Client: The target is GntA, the heme-dependent pre-guanitoxin N-hydroxylase from Actinomycetes.

Target sequence: MQPSTSQETHAARFREVISNATFPCLGAKAAIGSREVTYIDLGKIDAEAMDRLAANLSKFVATKSDPRSSFAVLAAAFGQVAVSTELEFEKLLWRILQGLHELDLAPWDCNYSSFPEHGDFKYSFSGRAFYVVGLHPAASRDARKFSCPTLVFNPVWQFQRLRERNQLNQLIEKIRRRDKQLQGTVNPNLRFEGIRSDAVQYSGRAVEEDWRCPFTPRGEE

Starting nanobody, numbered sequentially: QVQLVESGGGSVQAGGSLRLSCAASGQTYRIYGMGWFRQAPGKEREGVAALIVGLNETYYADSVKGRFTVSLDNAKNTVYLQMNSLKPEDTALYYCAASNSLDILFDNEDDYEYWGQGTQVTVSA

The two are predicted to dock like this:
């Protein structure tokens, strides 16, 4: 039968959430408008799902690598997985990112550190860096709420033109303002800006001052 | 298919130590969770300890915390359970279990697809 029936329902829900006028991620909204959203419902988080995620991310890097193109994202959903707390989702997110890293045959993106405690850390797969945004039903911030655990891979390279024109900070400020408007409070993890890497932001949980990222790079690049 | 073979069981006096081993064969590089369960006569099987492969995540039942340690030797595809300060209530058949899923609860036996045959641990007063 049509293998995408459940995936089409979750993809439609994902697009609805992103399309909301107050949703803060302008890049994801632009990706929907340009039809550059790759949405995959992987169901469970087992070895088969991890192989599928790795294959789809590799294909995404291969086909969406032009930094001058419109915004593009890959959203990997796990529609058969339930989470009830932010800490459960955080553990799951880093288990997924670690498992995906163990499958990666490519060297880490040479522009960024693989050590999550370094300020220039960016998660890498297939030799390209991503900003990972976790979405789940137990999120305390409305910008992170979604019906099932979902990892959105935002290509860092798509922001190169904004960086070169000194406009990336303006985009980030807009995203932060929309998140505050949606939630009524400032994202508490912004207190780590300039101190800690972006890894503190991935799960969306307000992390402790002594939080340590559980990600362990494989040792050499 | 993954096969799990436990060893290291036996009899000890209370306060003693034992080290259980579980050798995994087959597609062990695809295993994400490994753990130990135990079943005493007339009781339900219960989770004892587990780890998530590739992460520094370990889990213990409250009744064994501080006494038992789970560890993994990836090179040998072997998980260990070091059991110290053993008590008569630790007497049980100990099972090794493995999961190919990252979405596991350490003490939920339904989350584990592969099981060993068990090794007997007997602790005399």
């Amino acid at each position: 039968m049509q293998p995408s029936t459940s995936q089409e329902t979750h993809a439609a829900r994902f697009r609805e959430v992103i399309s909301n006028a107050t949703f803060p991620c302008l890049g994801a909204k632009a990706a929907i408008g340009s039809r550059e959203v790759t949405y995959i419902d992987l169901g469970k988080i087992d070895a088969e799902a991890m192989d599928r995620l790795a294959a789809n991310l590799s294909k995404f890097v291969a086909t969406k690598s032009d930094p001058r193109s419109s915004f593009a994202v890959l959203a990997a959903a796990f529609g058969q997985v339930a989470v009830s707390t932010e800490l459960e989702f955080e553990k799951l997110l880093w288990r997924i990112l670690q498992g995906l890293h163990e499958l990666d045959l490519a060297p880490w993106d040479c522009n960024y550190s693989s050590f999550p405690e370094h300020g220039d850390f960016k998660y890498s797969f297939s030799g390209r860096a991503f900003y990972v945004v976790g979405l789940h039903p137990a999120a305390s911030r409305d910008a992170r709420k979604f019906s099932c655990p979902t990892l959105v891979f935002n290509p860092v390279w798509q922001f190169q033109r904004l960086r070169e024109r000194n406009q990336l900070n303006q985009l980030i400020e807009k995203i932060r303002r929309r998140d505050k408007q949606l939630q009524g409070t400032v994202n508490p993890n912004l207190r780590f800006e300039g101190i800690r890497s972006d890894a503190v932001q991935y799960s969306g949980r307000a992390v402790e001052e002594d939080w340590r990222c559980p990600f362990t790079p494989r040792g050499e690049e | 298919q993954v096969q799990l073979v436990e060893s290291g069981g036996g009899s000890v006096q209370a306060g003693g130590s034992l080290r259980l081993s579980c050798a995994a064969s087959g597609q062990t590089y695809r295993i994400y969770g490994m753990g130990w369960f135990r079943q005493a006569p007339g009781k339900e099987r219960e989770g004892v300890a587990a780890l998530i492969v590739g992460l520094n995540e370990t889990y213990y039942a409250d009744s064994v915390k501080g006494r038992f340690t789970v560890s993994l030797d990836n090179a040998k595809n072997t998980v260990y359970l070091q059991m110290n300060s053993l008590k008569p209530e630790d007497t049980a058949l100990y099972y090794c279990a493995a999961s190919n899923s990252l979405d596991i609860l350490f003490d939920n036996e339904d989350d584990y697809e592969y099981w060993g045959q068990g090794t007997q641990v007997t602790v005399s007063a």

Consultant: All structures and binding effects here are computed, not measured.

Client: Describe the change in predicted affinity from T58K/F106W. Neither T58 in CDR2 nor F106 in CDR3 steadily touches the target.

Consultant: Predicted affinity rises, so this becomes the working design. Neither new residue makes steady contact, leaving the gain unexplained.

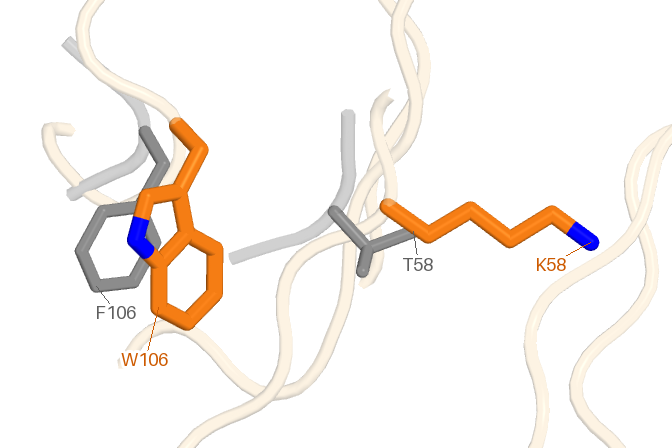
T58K/F106W, with no target residue near enough to draw; close-ups show old side chains gray, new ones orange and target residues blue. These views use one predicted model apiece and draw its polar contacts as dashes; the text goes by what most predictions agree on, which may be fewer bonds.

Client: Our E57 forms a salt bridge with target R95, and our N100 a backbone hydrogen bond with target A47. Is E57G/N100R tolerated?

Consultant: No, predicted affinity drops sharply, and no reliable pose emerges. Glycine cannot pair with R95, and arginine may crowd A47; either could be responsible.

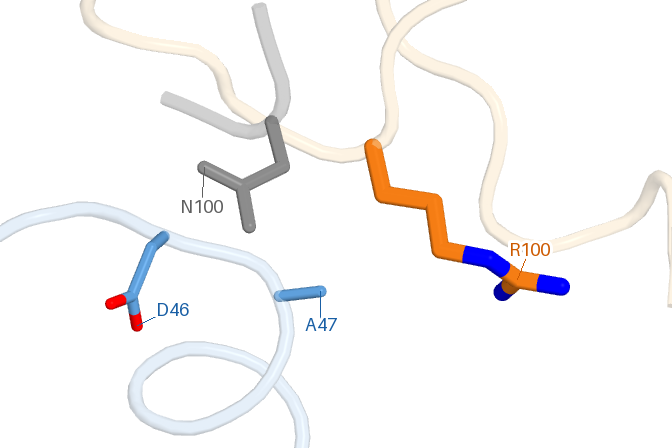
N100R beside target D46 and A47.

Client: Our G54 grazes target Q98 and E102, and our I104 backbone hydrogen-bonds to target R95. What happens to binding with G54D/I104S?

Consultant: It is predicted to weaken greatly, with no convincing placement. Aspartate might repel target E102, or serine might remove hydrophobic support from CDR3.

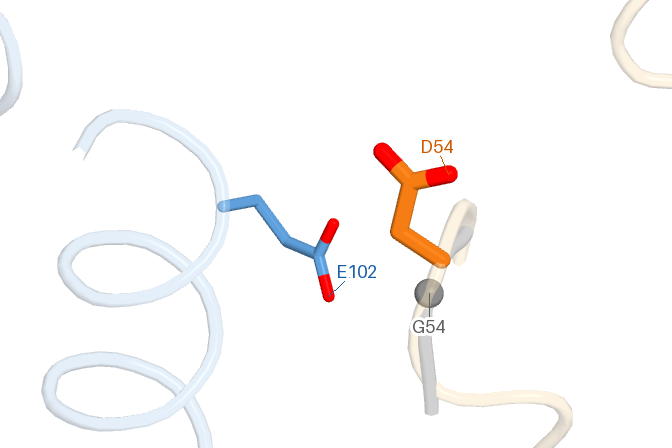
G54D overlaid on the earlier pose, near target E102.

Client: Our L55 rests against target R95 and Q98, while our E109 has no lasting contact. Is the binder worse after L55T/E109P?

Consultant: No, it is predicted to bind better, and both mutations stay. T55 packs against Q98, and our N56 gains a hydrogen bond to target T216. P109 makes no steady contact, though it might stiffen CDR3.

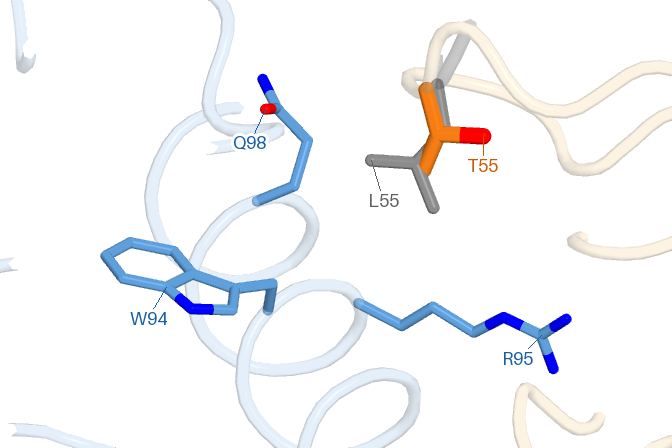
L55T with target W94, R95 and Q98.

Client: Describe the predicted effect of N56I/I104F. Our N56 has that bond to target T216, and our I104 its backbone bond to target R95.

Consultant: Predicted affinity falls steeply, and the pose becomes uncertain. Isoleucine cannot make a side-chain hydrogen bond, and phenylalanine may fit CDR3 poorly.

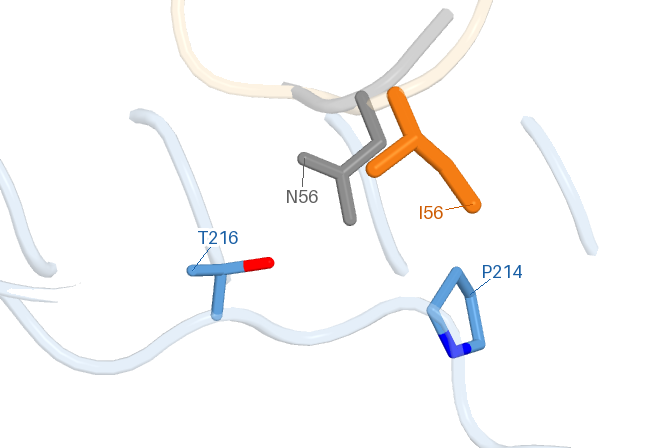
N56I near target P214 and T216.

Client: Is Y29E/L102H tolerated? Our Y29 in CDR1 has no steady partner. Our L102 packs against target I45, M50 and R95, and its backbone bonds to I45 and R95.

Consultant: No, much of the predicted affinity is lost, along with any trustworthy pose. Polar histidine probably suits that largely hydrophobic patch badly, although Y29E may contribute.

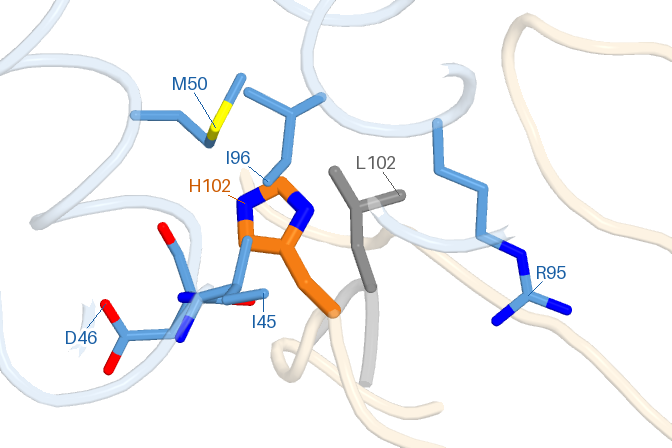
L102H overlaid on the earlier pose, among target I45, D46, M50, R95 and I96.

Client: Our G54 backbone now hydrogen-bonds to target Q98, and our L105 has no stable contact. What happens with G54V/L105R?

Consultant: Predicted binding improves, and we carry both forward. V54 only brushes target R95, Q98 and G99, and R105 finds no steady partner. Our D103 gains packing against target V81, while our N56 loses its bond to target T216. The loops may settle differently, but the contacts give no clear explanation.

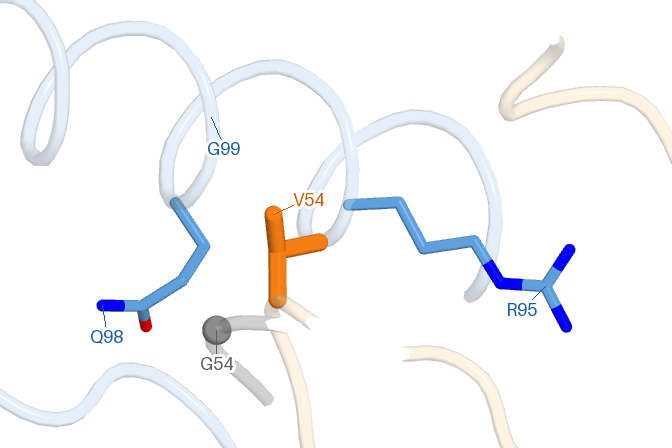
G54V beside target R95, Q98 and G99.

Client: Our R30 forms a salt bridge with target D51, bonds to the target's A47 backbone and packs against its A47 and L103. Our T55 touches target R95 and Q98. Is the binder worse after R30Q/T55N?

Consultant: Yes, it is predicted to bind worse. Q30 has no steady contact, and N55 retains only Q98. Despite gains elsewhere, including a bond from our Y59 to target K91, our N100 and S101 lose their bonds to the target backbone. Losing arginine's charge and reach plausibly loosens this edge.

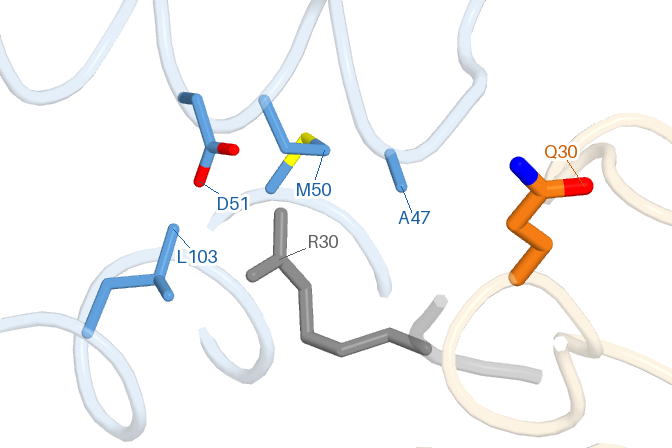
R30Q with target A47, M50, D51 and L103.

Client: Describe the predicted change from Y32D/N100Y. Our Y32 lies against target A47 and M50, and our N100 bonds to A47's backbone.

Consultant: Predicted affinity falls a long way, with no dependable pose. Aspartate replaces a packing ring with a charge near target D46, and tyrosine may be too bulky at 100.

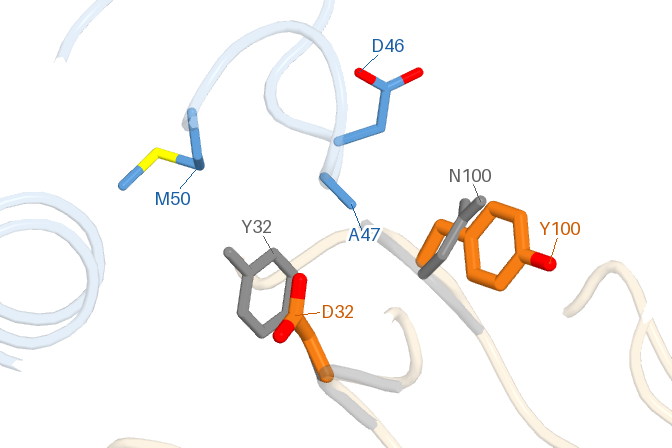
Y32D/N100Y overlaid on the earlier pose, by target D46, A47 and M50.

Client: Is Y32F/N100D tolerated, starting from those same contacts?

Consultant: No, the predicted loss is large and the placement unresolved. Phenylalanine keeps the ring but drops the hydroxyl, while aspartate may repel target D46. Their effects cannot be separated here.

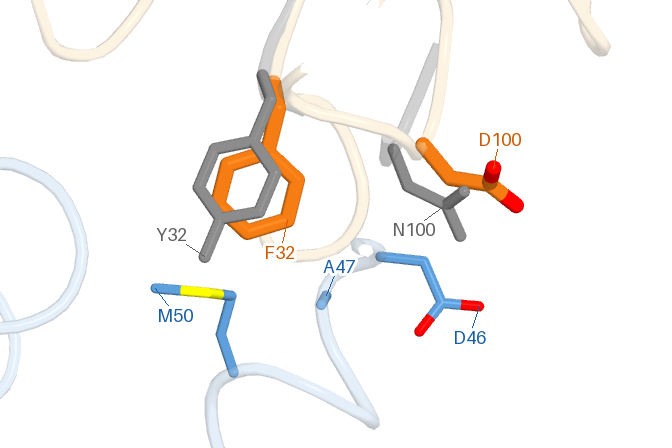
Y32F/N100D overlaid on the earlier pose, by target D46, A47 and M50.

Client: What happens with R30N/N100D? Our R30 pairs with target D51, and both old residues bond to target A47.

Consultant: Predicted binding gets much weaker, without a credible pose. Removing a positive charge and adding a negative one probably suits this acidic stretch poorly.

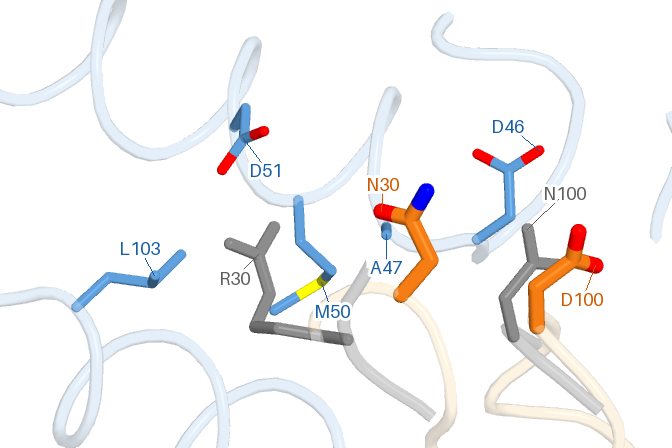
R30N/N100D overlaid on the earlier pose, with target D46, A47, M50, D51 and L103.

Client: Our S101 bonds to the backbone of target I45, and our L102 nestles among target I45, M50, R95 and I96. Is the binder worse after S101P/L102F?

Consultant: Yes, far worse in the prediction, which finds no firm pose. Proline constrains the backbone and cannot donate a hydrogen bond, while phenylalanine may overfill leucine's space.

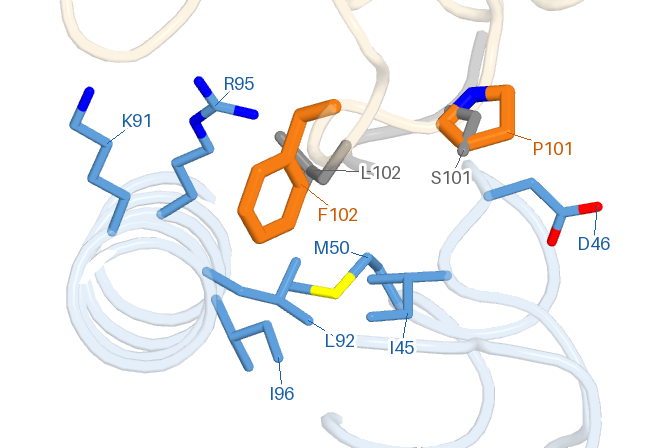
S101P/L102F overlaid on the earlier pose, with target I45, M50, R95, I96 and neighbors.

Client: Describe the predicted change from R30P/N100Q. Our R30 holds target A47, D51 and L103, and our N100 bonds to A47.

Consultant: Predicted affinity falls. Q100 preserves the backbone bond and our Y29 picks up target E48, but P30 only packs against A47. The missing salt bridge and hydrogen bond at 30 are the likelier cause.

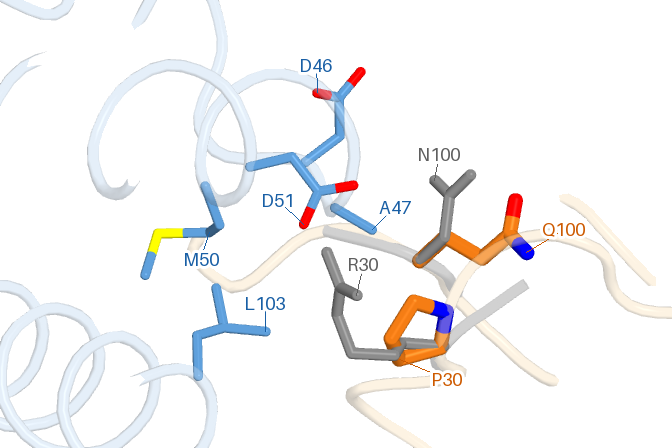
R30P/N100Q with target D46, A47, M50, D51 and L103.

Client: Is Y32F/V54L tolerated? Our Y32 packs against target A47 and M50, and our V54 skims target R95, Q98 and G99.

Consultant: No, predicted affinity drops heavily. F32 keeps its packing and adds target D46, L54 meets G99, and our Y59 bonds to target K91. However, our R30 loses its salt bridge, its hydrogen bond and its contact with target L103. Either mutation may shift the binder enough to dislodge it.

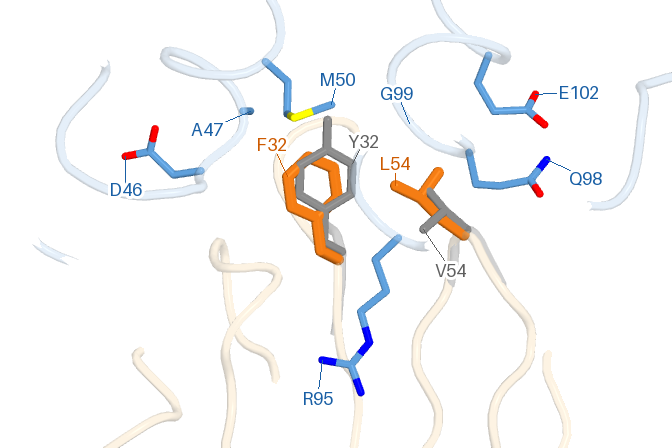
Y32F/V54L with target D46, A47, M50, R95, Q98, G99 and E102.

Client: What happens with R30H/T55D? Our R30 bridges to target D51, and our T55 sits against target R95 and Q98.

Consultant: Predicted binding gets far weaker, even though D55 forms a salt bridge with R95 and our E57 gains one with target K91. H30 touches target A47 and hydrogen-bonds to D51, but our L102 loses its backbone bond to R95. The new charge pairs apparently cannot replace the original anchoring.

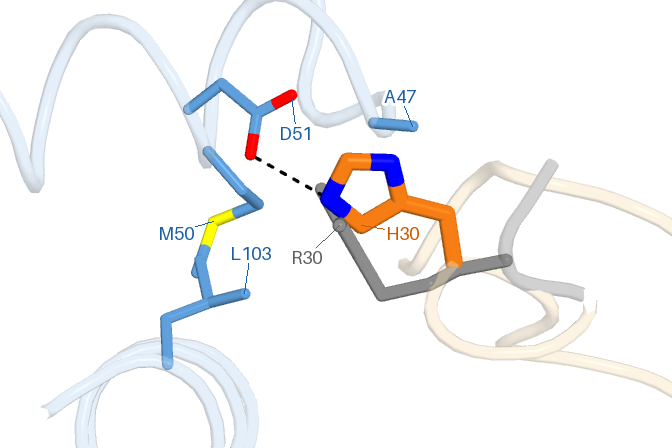
R30H with target A47, M50, D51 and L103.

Client: Our S101 bonds to target I45, and our D103 leans on target V81. Is the binder worse after S101Y/D103N?

Consultant: No, predicted binding is about the same, so the working design stands. Y101 packs against target K44 and D46, and N103 against target V81 and L92. Our R30 gives up its bonds to target A47 and D51 but pairs with target E48. Gains and losses seem to cancel.

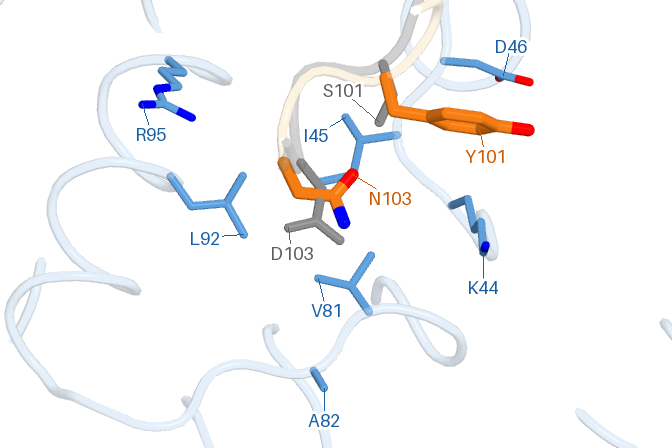
S101Y/D103N with target K44, I45, D46, V81, L92 and neighbors.

Client: Describe the predicted change from V54I/I104D. Our V54 lightly touches target R95, Q98 and G99, and our I104 now just grazes R95.

Consultant: Predicted affinity falls sharply. I54 packs against Q98, and D104 merely grazes R95, forming no salt bridge. Our R30 loses its bond to target A47 and its packing against target L103. Extra bulk at 54 or a charge at 104 may displace the loops.

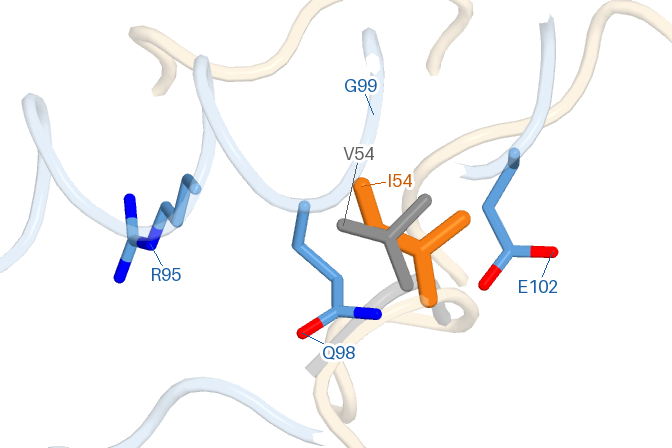
V54I beside target R95, Q98, G99 and E102.

Client: Which design is best overall?

Consultant: The working design from round seven, carrying G54V/L55T/T58K/L105R/F106W/E109P. It is predicted to bind far better than the start, with a confidently modelled interface.

Its sequence: QVQLVESGGGSVQAGGSLRLSCAASGQTYRIYGMGWFRQAPGKEREGVAALIVVTNEKYYADSVKGRFTVSLDNAKNTVYLQMNSLKPEDTALYYCAASNSLDIRWDNPDDYEYWGQGTQVTVSA

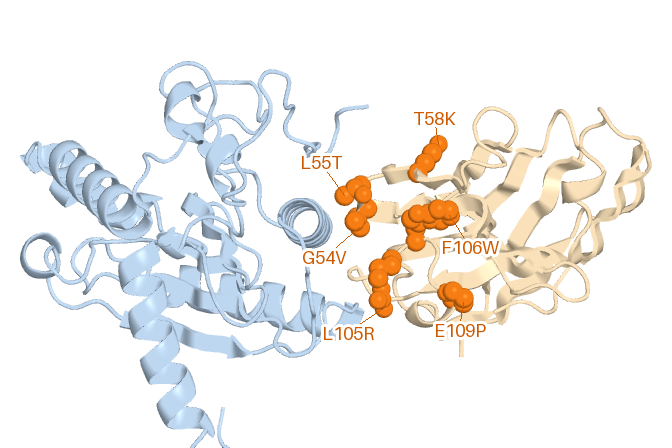
The final complex, target pale blue and binder pale orange, with side chains changed from the start as orange spheres.

Client: What does this target want from a binder?

Consultant: The predictions favor a CDR3 whose residues 100 to 102 hydrogen-bond to the backbone of target I45 and A47, with leucine at 102 among target I45, M50, R95 and I96. In CDR1, they favor arginine at 30, reaching the target's acidic edge at D51, and tyrosine at 32 over target A47 and M50. CDR2 surrounds target R95, with I52 and T55 packing, E57 supplying the opposite charge and Y59 a hydrogen bond.

There appears to be latitude at binder positions 101 and 103, and the improving rounds changed only residues at the margins or out of contact. The predictions argue against replacing our R30, Y32, L102 or I104, putting acidic or bulky residues at 100, or going larger than valine at 54. Mutations always came in pairs, so each preference is an inference, and added contacts alone do not ensure better predicted binding.